An exposed phenylalanine sits in a loop at this site on the STAS domain-containing protein from Mycolicibacterium wolinskyi. Around it are acidic loop residues, a helix carrying two arginines, and the target's N-terminal stretch. The starting design was a helical minibinder of 69 residues.

Target sequence: MSHLIAPTKSKQPIPTKSTIFGFAASQPWPGVTLCSISGALDACTADEFRSSLLEALDAGPRTVVVDLSRIEFLGVAGLQALLQAQTWTENRAASSRFRLVAGVRCVDRLLEISGHRSSFDTYQNLDAALHDAATATATGDGNVGSTLGA

Starting binder: SVEELIKKIEKILENGTEQQLLWYRAFKEHYENGFIEEAIEALNKFYEYVPEEYREEFVKLYDEFVEAN

Predicted complex (target, then binder):
Amino acid sequence: MSHLIAPTKSKQPIPTKSTIFGFAASQPWPGVTLCSISGALDACTADEFRSSLLEALDAGPRTVVVDLSRIEFLGVAGLQALLQAQTWTENRAASSRFRLVAGVRCVDRLLEISGHRSSFDTYQNLDAALHDAATATATGDGNVGSTLGA
Amino acid sequence: SVEELIKKIEKILENGTEQQLLWYRAFKEHYENGFIEEAIEALNKFYEYVPEEYREEFVKLYDEFVEAN
């Protein structure tokens, strides 16, 4: 499913939007929102990330997974936006979870140097983050009288 | 010098693409944070987008940057 990747404008010689910042949201499980980020997350794109994330949070997910595995660059302003996104997610409901998929060198290095490696619930790949999210939904008494906001 | 390299990159970027801007921004931030290996890698990726008329001078400045760091 690639309808989120500028399909009809591929004839343009300048690959501007898909290579600089991409944000795609989906719901792989009830109560779980996956935000896939590509390109650069830095001072130039942090505002767009914030707006897109807030829109994705309107569905009221119990778990948000932010996947940075396809990112090409993470800057300090981008890191601050991720910390803010974590705060927004966890403040929406007491049991909300923010999960970060890293495992890309530029991300891992910045987290380590900045001292923020332990600031996130970090996963080395998307499958691990989604597996834990699916498990938490199934075991969290999740389907008894509660829904993912449906 | 790194200043000369930056000036050359900025000249290229006067008509640059979003991809060139991405790798320049990555280079600058990595360099400013002391992540020299990552800065070199960003320059390697930037080189893929350097117009032919700038390539010789860019390579010269790039080699000087690598040797200095």
């Amino acid at each position: 499913m690639s309808h989120l990747i500028a399909p009809t404008k591929s004839k343009q010689p300048i690959p501007t939007k898909s290579t600089i910042f991409g944000f795609a949201a989906s719901q792989p499980w009830p109560g779980v929102t996956l935000c896939s980020i590509s390109g650069a997350l830095d001072a130039c794109t942090a505002d767009e990330f914030r707006s897109s994330l807030l829109e994705a949070l309107d569905a009221g997910p119990r778990t948000v997974v932010v996947d940075l595995s396809r990112i090409e660059f993470l800057g300090v302003a981008g890191l601050q936006a991720l910390l803010q996104a974590q705060t927004w997610t966890e403040n929406r409901a007491a049991s909300s979870r923010f999960r970060l998929v890293a495992g890309v060198r530029c991300v891992d290095r910045l987290l380590e140097i900045s001292g923020h490696r332990s600031s996130f619930d970090t996963y080395q790949n998307l499958d691990a983050a989604l597996h834990d999210a699916a498990t938490a939904t199934a075991t969290g008494d999740g389907n008894v009288g509660s829904t993912l906001g449906a | 010098s790194v200043e000369e390299l930056i000036k050359k990159i900025e000249k290229i970027l006067e008509n640059g693409t979003e991809q060139q801007l991405l790798w320049y921004r990555a280079f600058k931030e990595h360099y400013e944070n002391g992540f020299i290996e990552e800065a070199i890698e960003a320059l390697n990726k930037f080189y893929e987008y350097v117009p032919e008329e700038y390539r010789e001078e860019f390579v010269k400045l790039y080699d000087e940057f690598v040797e200095a760091n």

All structures and outcomes here were computed, with effects judged by comparing predicted interfaces, and none was measured. Every substitution was in the binder, and the starting design served as the first lead.

## Round 1: F35Q

F35Q was likely a setback. Binder F35, in the loop between helices 2 and 3, had packed against target I113. With glutamine there, the complex could not be modelled reliably. A polar amide is a poor partner for isoleucine, so the loss of a hydrophobic contact was a plausible cause.

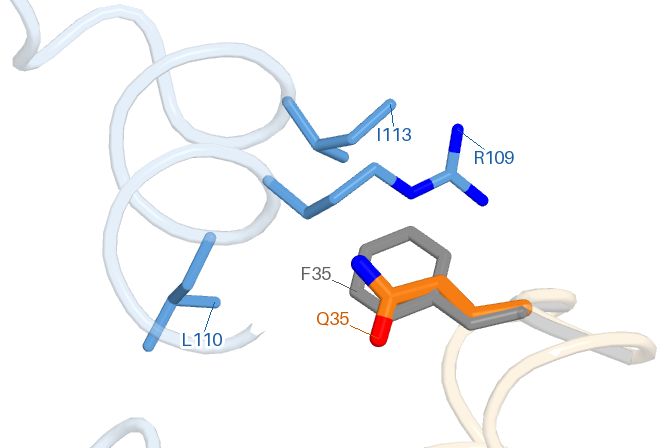
F35Q beside target R109, L110 and I113, with the old side chain gray, the new one orange and target residues blue. These views use one predicted model apiece and draw its polar contacts as dashes; the discussion ignores those that don't recur across predictions.

## Round 2: E18A/K28L/Y47F

Set against the current lead, E18A/K28L/Y47F was predicted to bind less well. Binder E18 in helix 2 had only grazed target I20, while K28 and Y47 had no lasting contact with the target. The variant had no dependable placement, which those sparse contacts did not explain.

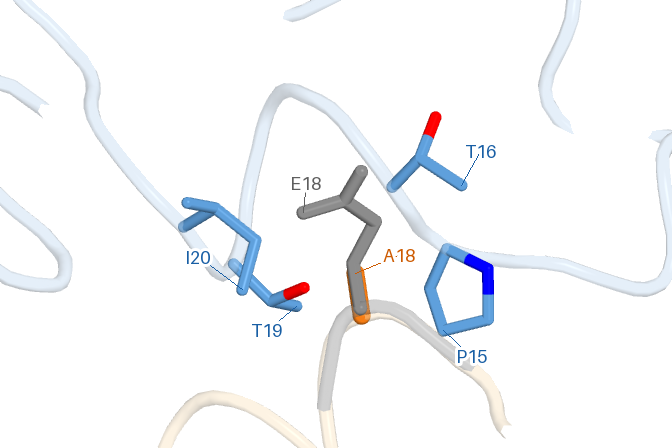
E18A with target P15, T16, T19 and I20.

## Round 3: L22N/E29Q/E41Q

For L22N/E29Q/E41Q, the binding outlook was likely negative. Binder L22 had rested on target I20, A40 and E72. Binder E29 had packed on target F73 and G75 and hydrogen bonded to the V76 backbone, and E41 in helix 3 had formed a salt bridge with target R105. The amides removed a hydrophobic side chain and two charges at once, so the uncertain pose that resulted could not be traced to any one of them.

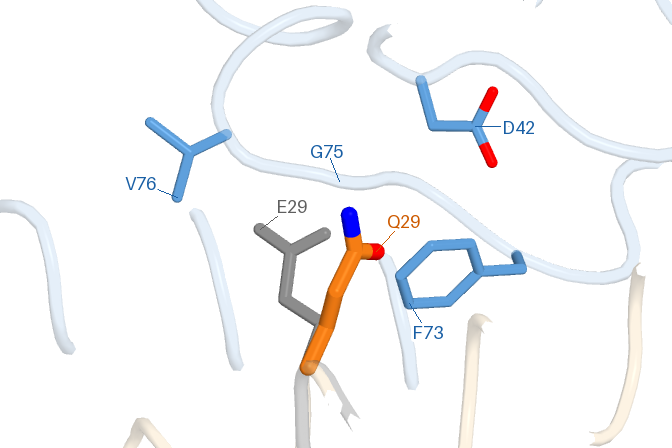
E29Q with target D42, F73, G75 and V76.

## Round 4: L22S/E37Q/E41D

With L22S/E37Q/E41D, contact with the target was expected to weaken. Serine offered little to replace the packing of binder L22. Binder E37 and E41 had both paired with target R105, and now one was neutral and the other shorter. Any of these could have accounted for the lack of a well-defined complex.

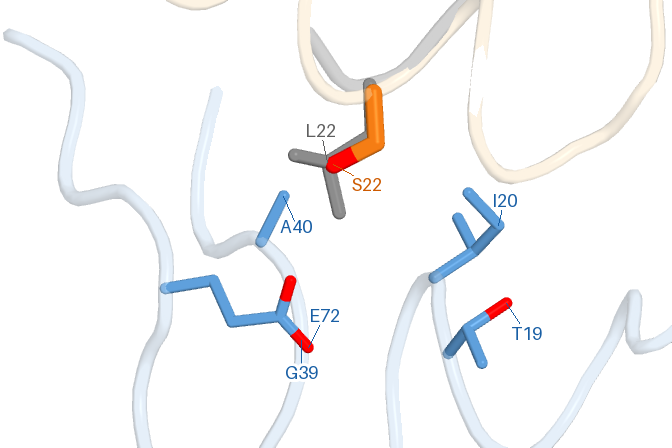
L22S with target T19, I20, G39, A40 and E72.

## Round 5: V2I/Q19R/E48Q

V2I/Q19R/E48Q was likely an improvement. Binder Q19 in helix 2 had only brushed target I20 and E72. Arginine packed on I20 and formed a salt bridge with E72, a natural fit for a long side chain with a positive tip. Binder positions 2 and 48 had no steady contact before or after, which made R19 the likeliest contributor, although it was not tested alone and the pose also shifted. All three were carried forward.

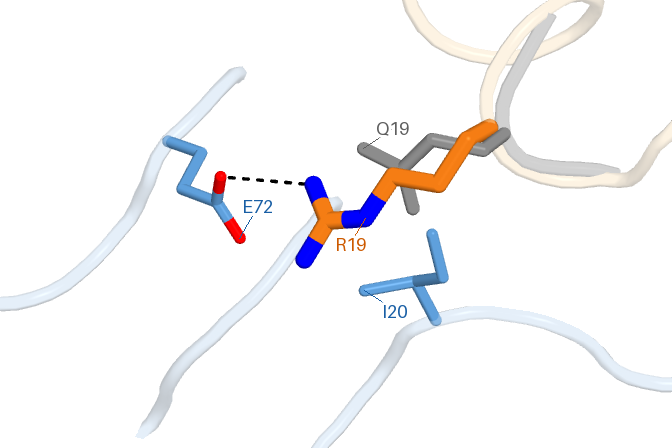
Q19R with target I20 and E72.

## Round 6: R25I/E38A/Y47F

Compared with the current lead, R25I/E38A/Y47F had far poorer predicted binding and no trustworthy pose. Binder R25 in helix 2 had formed a salt bridge with target D42 and packed on C44. Binder E38 in helix 3 had paired with target R105 and R109, while Y47 had no steady contact. Stripping the charge from two separate parts of the interface probably did the damage.

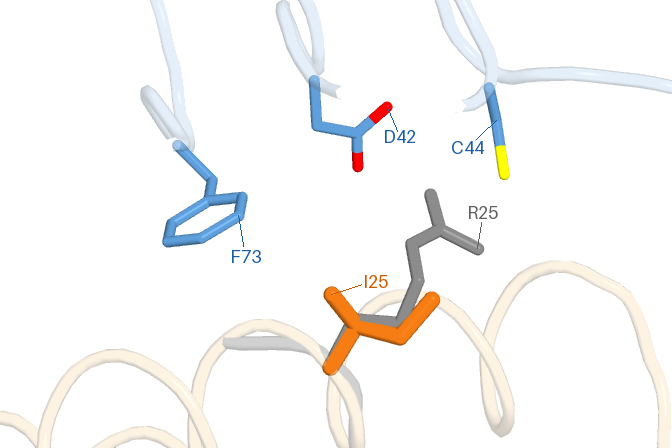
R25I with target D42, C44 and F73.

## Round 7: E18K/W23Y/F35W

The binding forecast for E18K/W23Y/F35W was unfavorable. Binder E18 had packed on target S18, W23 had lightly touched target E72, and F35 had lain against target I113. The variant did not settle into a clear position. Tryptophan may have matched I113 less well than phenylalanine, but the charge reversal and the smaller ring in helix 2 were also possible causes.

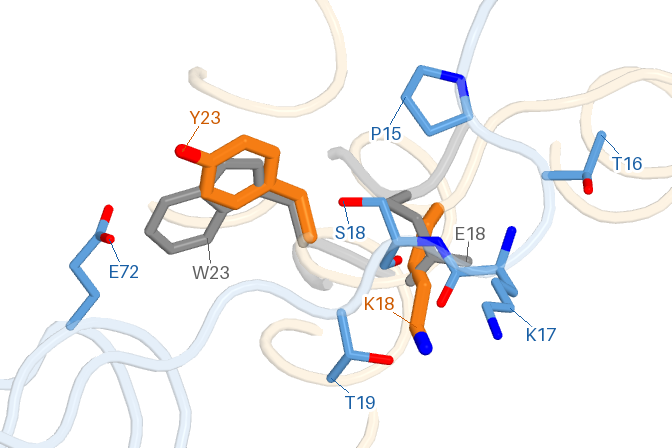
E18K and W23Y with target P15, T16, K17, S18, T19 and E72.

## Round 8: E18D/R19D/R25M

Applying E18D/R19D/R25M was expected to weaken contact sharply. Binder R19 and R25 had paired with target E72 and D42, and E18 had packed on target S18. The variant lacked both arginines and put an acid in the position that had faced E72. Lost attraction and added repulsion could explain why no reliable arrangement emerged.

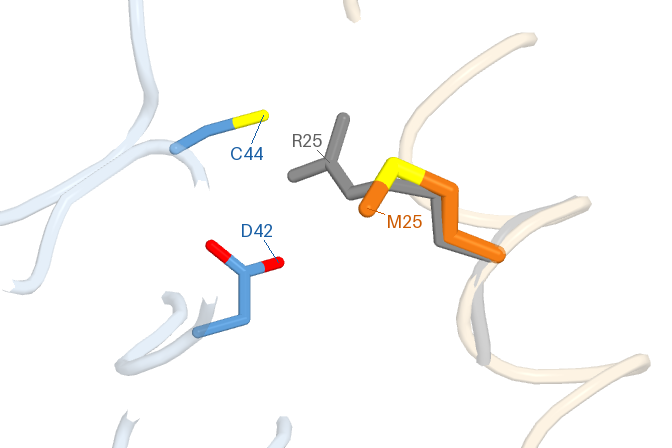
R25M with target D42 and C44.

## Round 9: A26G/N44E/R55Q

A26G/N44E/R55Q was likely a step forward. Binder positions 44 in helix 3 and 55 in helix 4 had made no steady contact. Now E44 packed on target L4 and Q55 on target P7, while the change to glycine at 26 reduced packing on target F73 to a light touch.

The pose shifted too. Binder Y47 gained packing on target I5, W23 packed on target E72, and E37 paired with target R109. Engaging the target's N-terminal stretch may have outweighed the loss at F73, though no single substitution could be credited. This variant became the current lead.

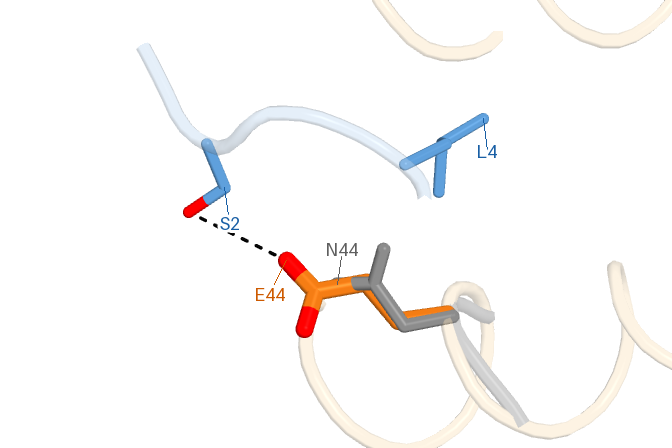
N44E with target S2 and L4.

## Round 10: E29R/I40T/D63V

Against the current lead, E29R/I40T/D63V came out far inferior in predicted binding, and its placement was unresolved. Binder E29 had packed on target G75 and hydrogen bonded to the V76 backbone. A carboxylate can accept a bond from a backbone NH, whereas arginine's side chain cannot. That made E29R the main suspect, since binder I40 had no steady contact and D63 only skimmed target M1 and S2.

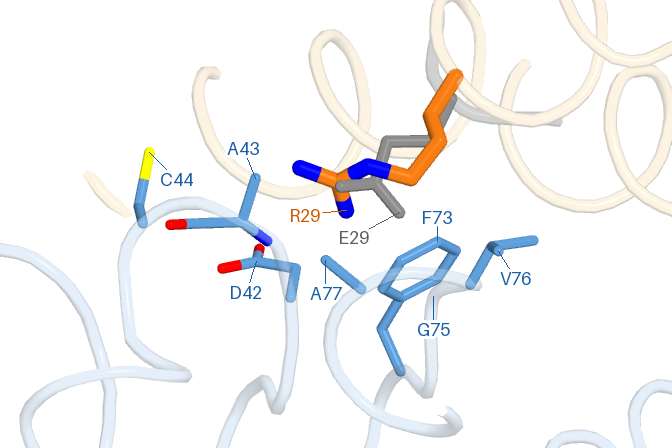
E29R with target D42, A43, C44, F73, G75, V76 and A77.

## Round 11: L22K/E38V/Q48L

The outlook for binding with L22K/E38V/Q48L was strongly negative. Binder L22 had packed on target I20 and A40, E38 had paired with target R109 and packed on I113, and Q48 had by now formed a hydrogen bond to the target I5 backbone. The variant put a charge on a hydrophobic patch and nonpolar groups in place of two polar partners. Together, these mismatches may explain why its pose was uncertain.

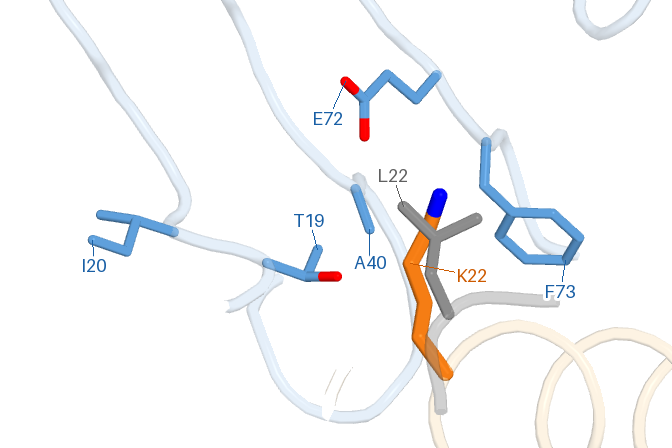
L22K with target T19, I20, A40, E72 and F73.

## Round 12: E18V/L22D/E67Q

Under E18V/L22D/E67Q, contact was predicted to become much weaker, with no convincing complex. Binder E18 had packed on target S18 and I20, L22 on I20 and A40, and E67 had no steady partner. Aspartate seemed especially ill suited to position 22, bringing a negative charge to nonpolar surface near target E72, but E18V may also have contributed.

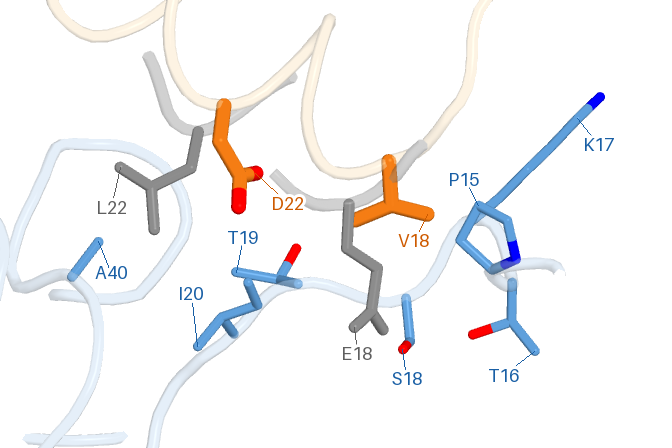
E18V and L22D with target P15, T16, K17, S18, T19, I20 and A40.

## Round 13: L22I

L22I alone was likely a step back. Isoleucine packed on target I20 and A40 just as leucine had, so the contacts did not explain the result. Its branch near the backbone may have fitted a little differently in this version of the binder.

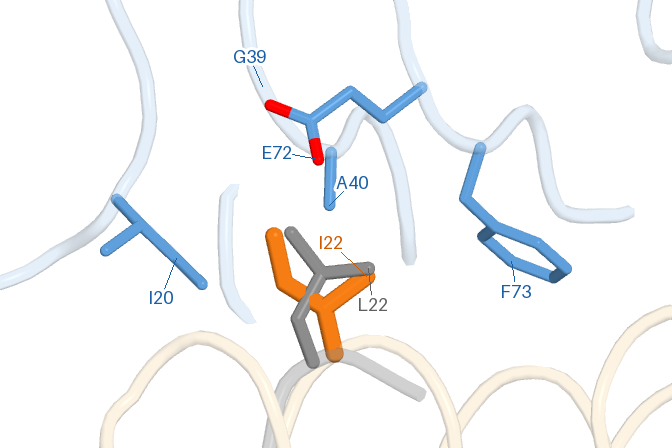
L22I with target I20, G39, A40, E72 and F73.

## Round 14: A42L

The A42L variant surpassed the current lead in predicted binding. Alanine at this helix 3 position had made no steady contact, whereas leucine reached target F73 and packed on it. Covering that aromatic ring probably supplied the gain, and here the substitution was tested alone. It was kept, despite the loss of binder W23's packing on target E72 and binder E37's salt bridge to target R109.

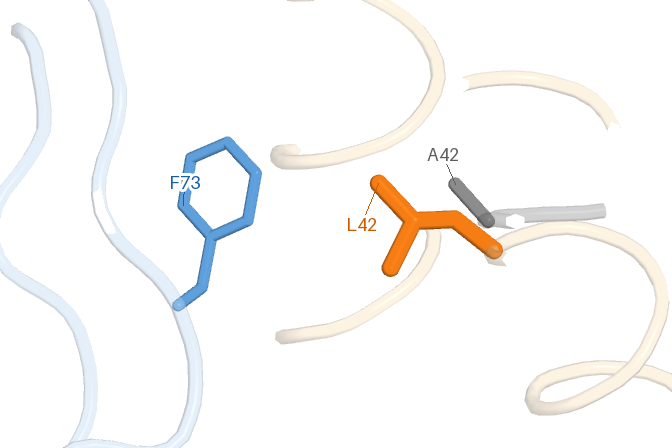
A42L with target F73.

## Round 15: L22I/E32G/E38D

For L22I/E32G/E38D, binding prospects were likely positive. Binder I22 retained leucine's contacts with target I20, A40 and E72 and added G39. Binder D38 kept the salt bridge to target R109 but gave up packing on I113, and position 32 had no steady contact in either form. Elsewhere, binder E29 lost a hydrogen bond to the target A43 backbone, and F35 lost packing on target L110.

L22I alone had been unfavorable before A42L was present, so the gain may have depended on that new background or on the other two substitutions. All three went into the current lead.

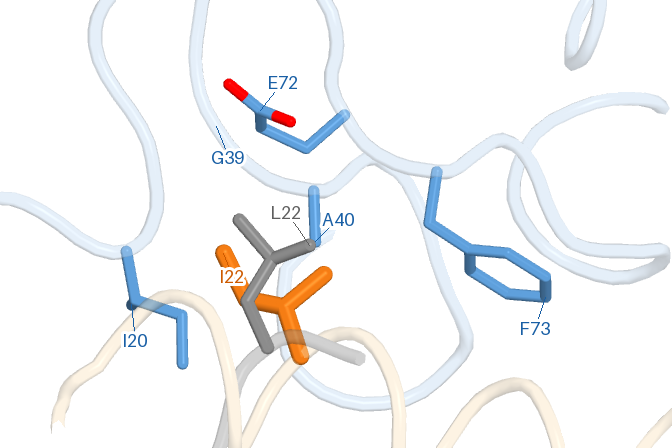
L22I with target I20, G39, A40, E72 and F73.

## Round 16: K8L/W23F/A68S

With K8L/W23F/A68S, the predicted strength of contact stayed about the same. Binder F23 packed on target E72, which tryptophan had only grazed, and binder E18 and L21 gained packing on target T19 and I20, respectively. Positions 8 and 68 stayed out of steady contact. The extra packing brought no clear benefit, and the variant was not carried forward.

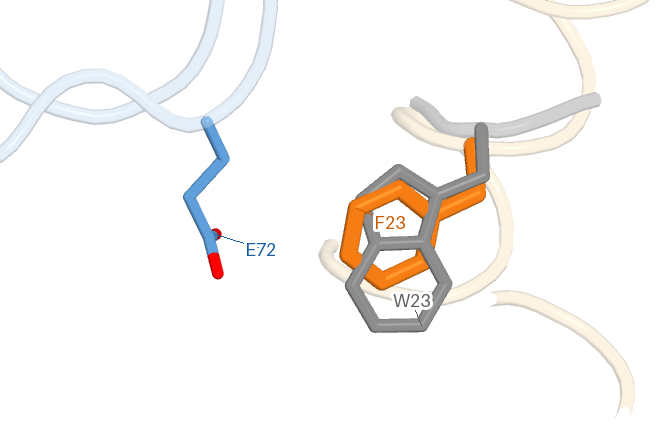
W23F with target E72.

## Round 17: R25K/D38T/Y47I

R25K/D38T/Y47I was likely a major setback. Binder R25 had held target D42 and C44, D38 had paired with target R109, and Y47 had packed on target L4, I5 and P7. The variant adopted a different pose, in which K25 and I47 had no steady contacts and T38 lay on target L126. Altering three anchors together probably dislodged the binder, so this was not a clean test of lysine against arginine.

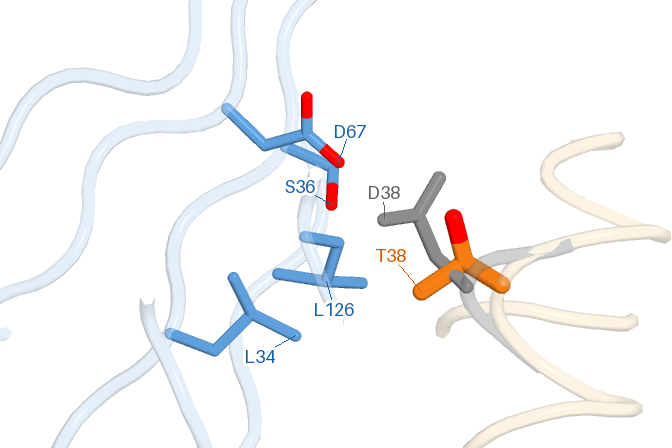
D38T with target L34, S36, D67 and L126.

## What the predictions favor

The best design came from round 15 and carried V2I/Q19R/L22I/A26G/E32G/E38D/A42L/N44E/E48Q/R55Q. Its predicted binding was far better than the starting design's, and its interface was modelled with confidence.

Final binder: SIEELIKKIEKILENGTERQLIWYRGFKEHYGNGFIEDAIELLEKFYQYVPEEYQEEFVKLYDEFVEAN

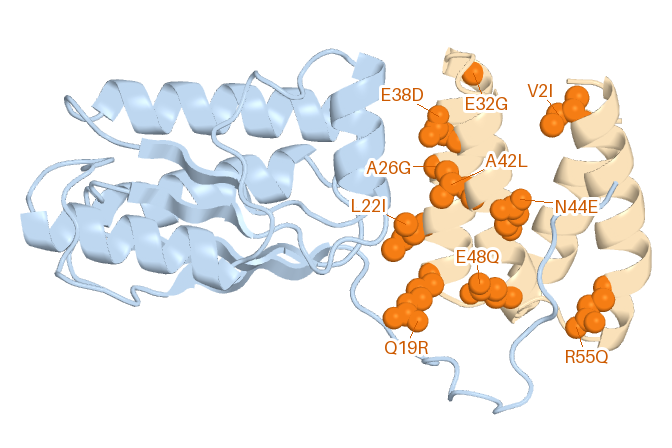
The final complex, with the target pale blue, the binder pale orange and side chains that differ from the start shown as orange spheres.

The predictions favored hydrophobic cover for the target's exposed nonpolar residues. Leucine at binder position 42, packing on target F73 along with binder E29 and H30, was the one gain isolated by a single substitution. Position 22 suited leucine or isoleucine against target I20 and A40, depending on context, and position 35 suited phenylalanine against target I113.

They also favored complementary charges: arginines at binder 19 and 25 for target E72 and D42, and acids at binder 38 and 41 for target R109 and R105. Glutamate at binder 29 supplied the hydrogen bond to the target V76 backbone. Along the target's N-terminal stretch, binder Y47 covered L4, I5 and P7, with binder E44, F58, V59 and Y62 also packing on L4 and binder E52 pairing with target K9.

The predictions argued against polar or charged residues at 22, glutamine at 35, losing the acid at 38, and replacing R25 or E29. Apart from F35Q, those warnings came from combined substitutions, so they apply more firmly to the combinations than to any one position.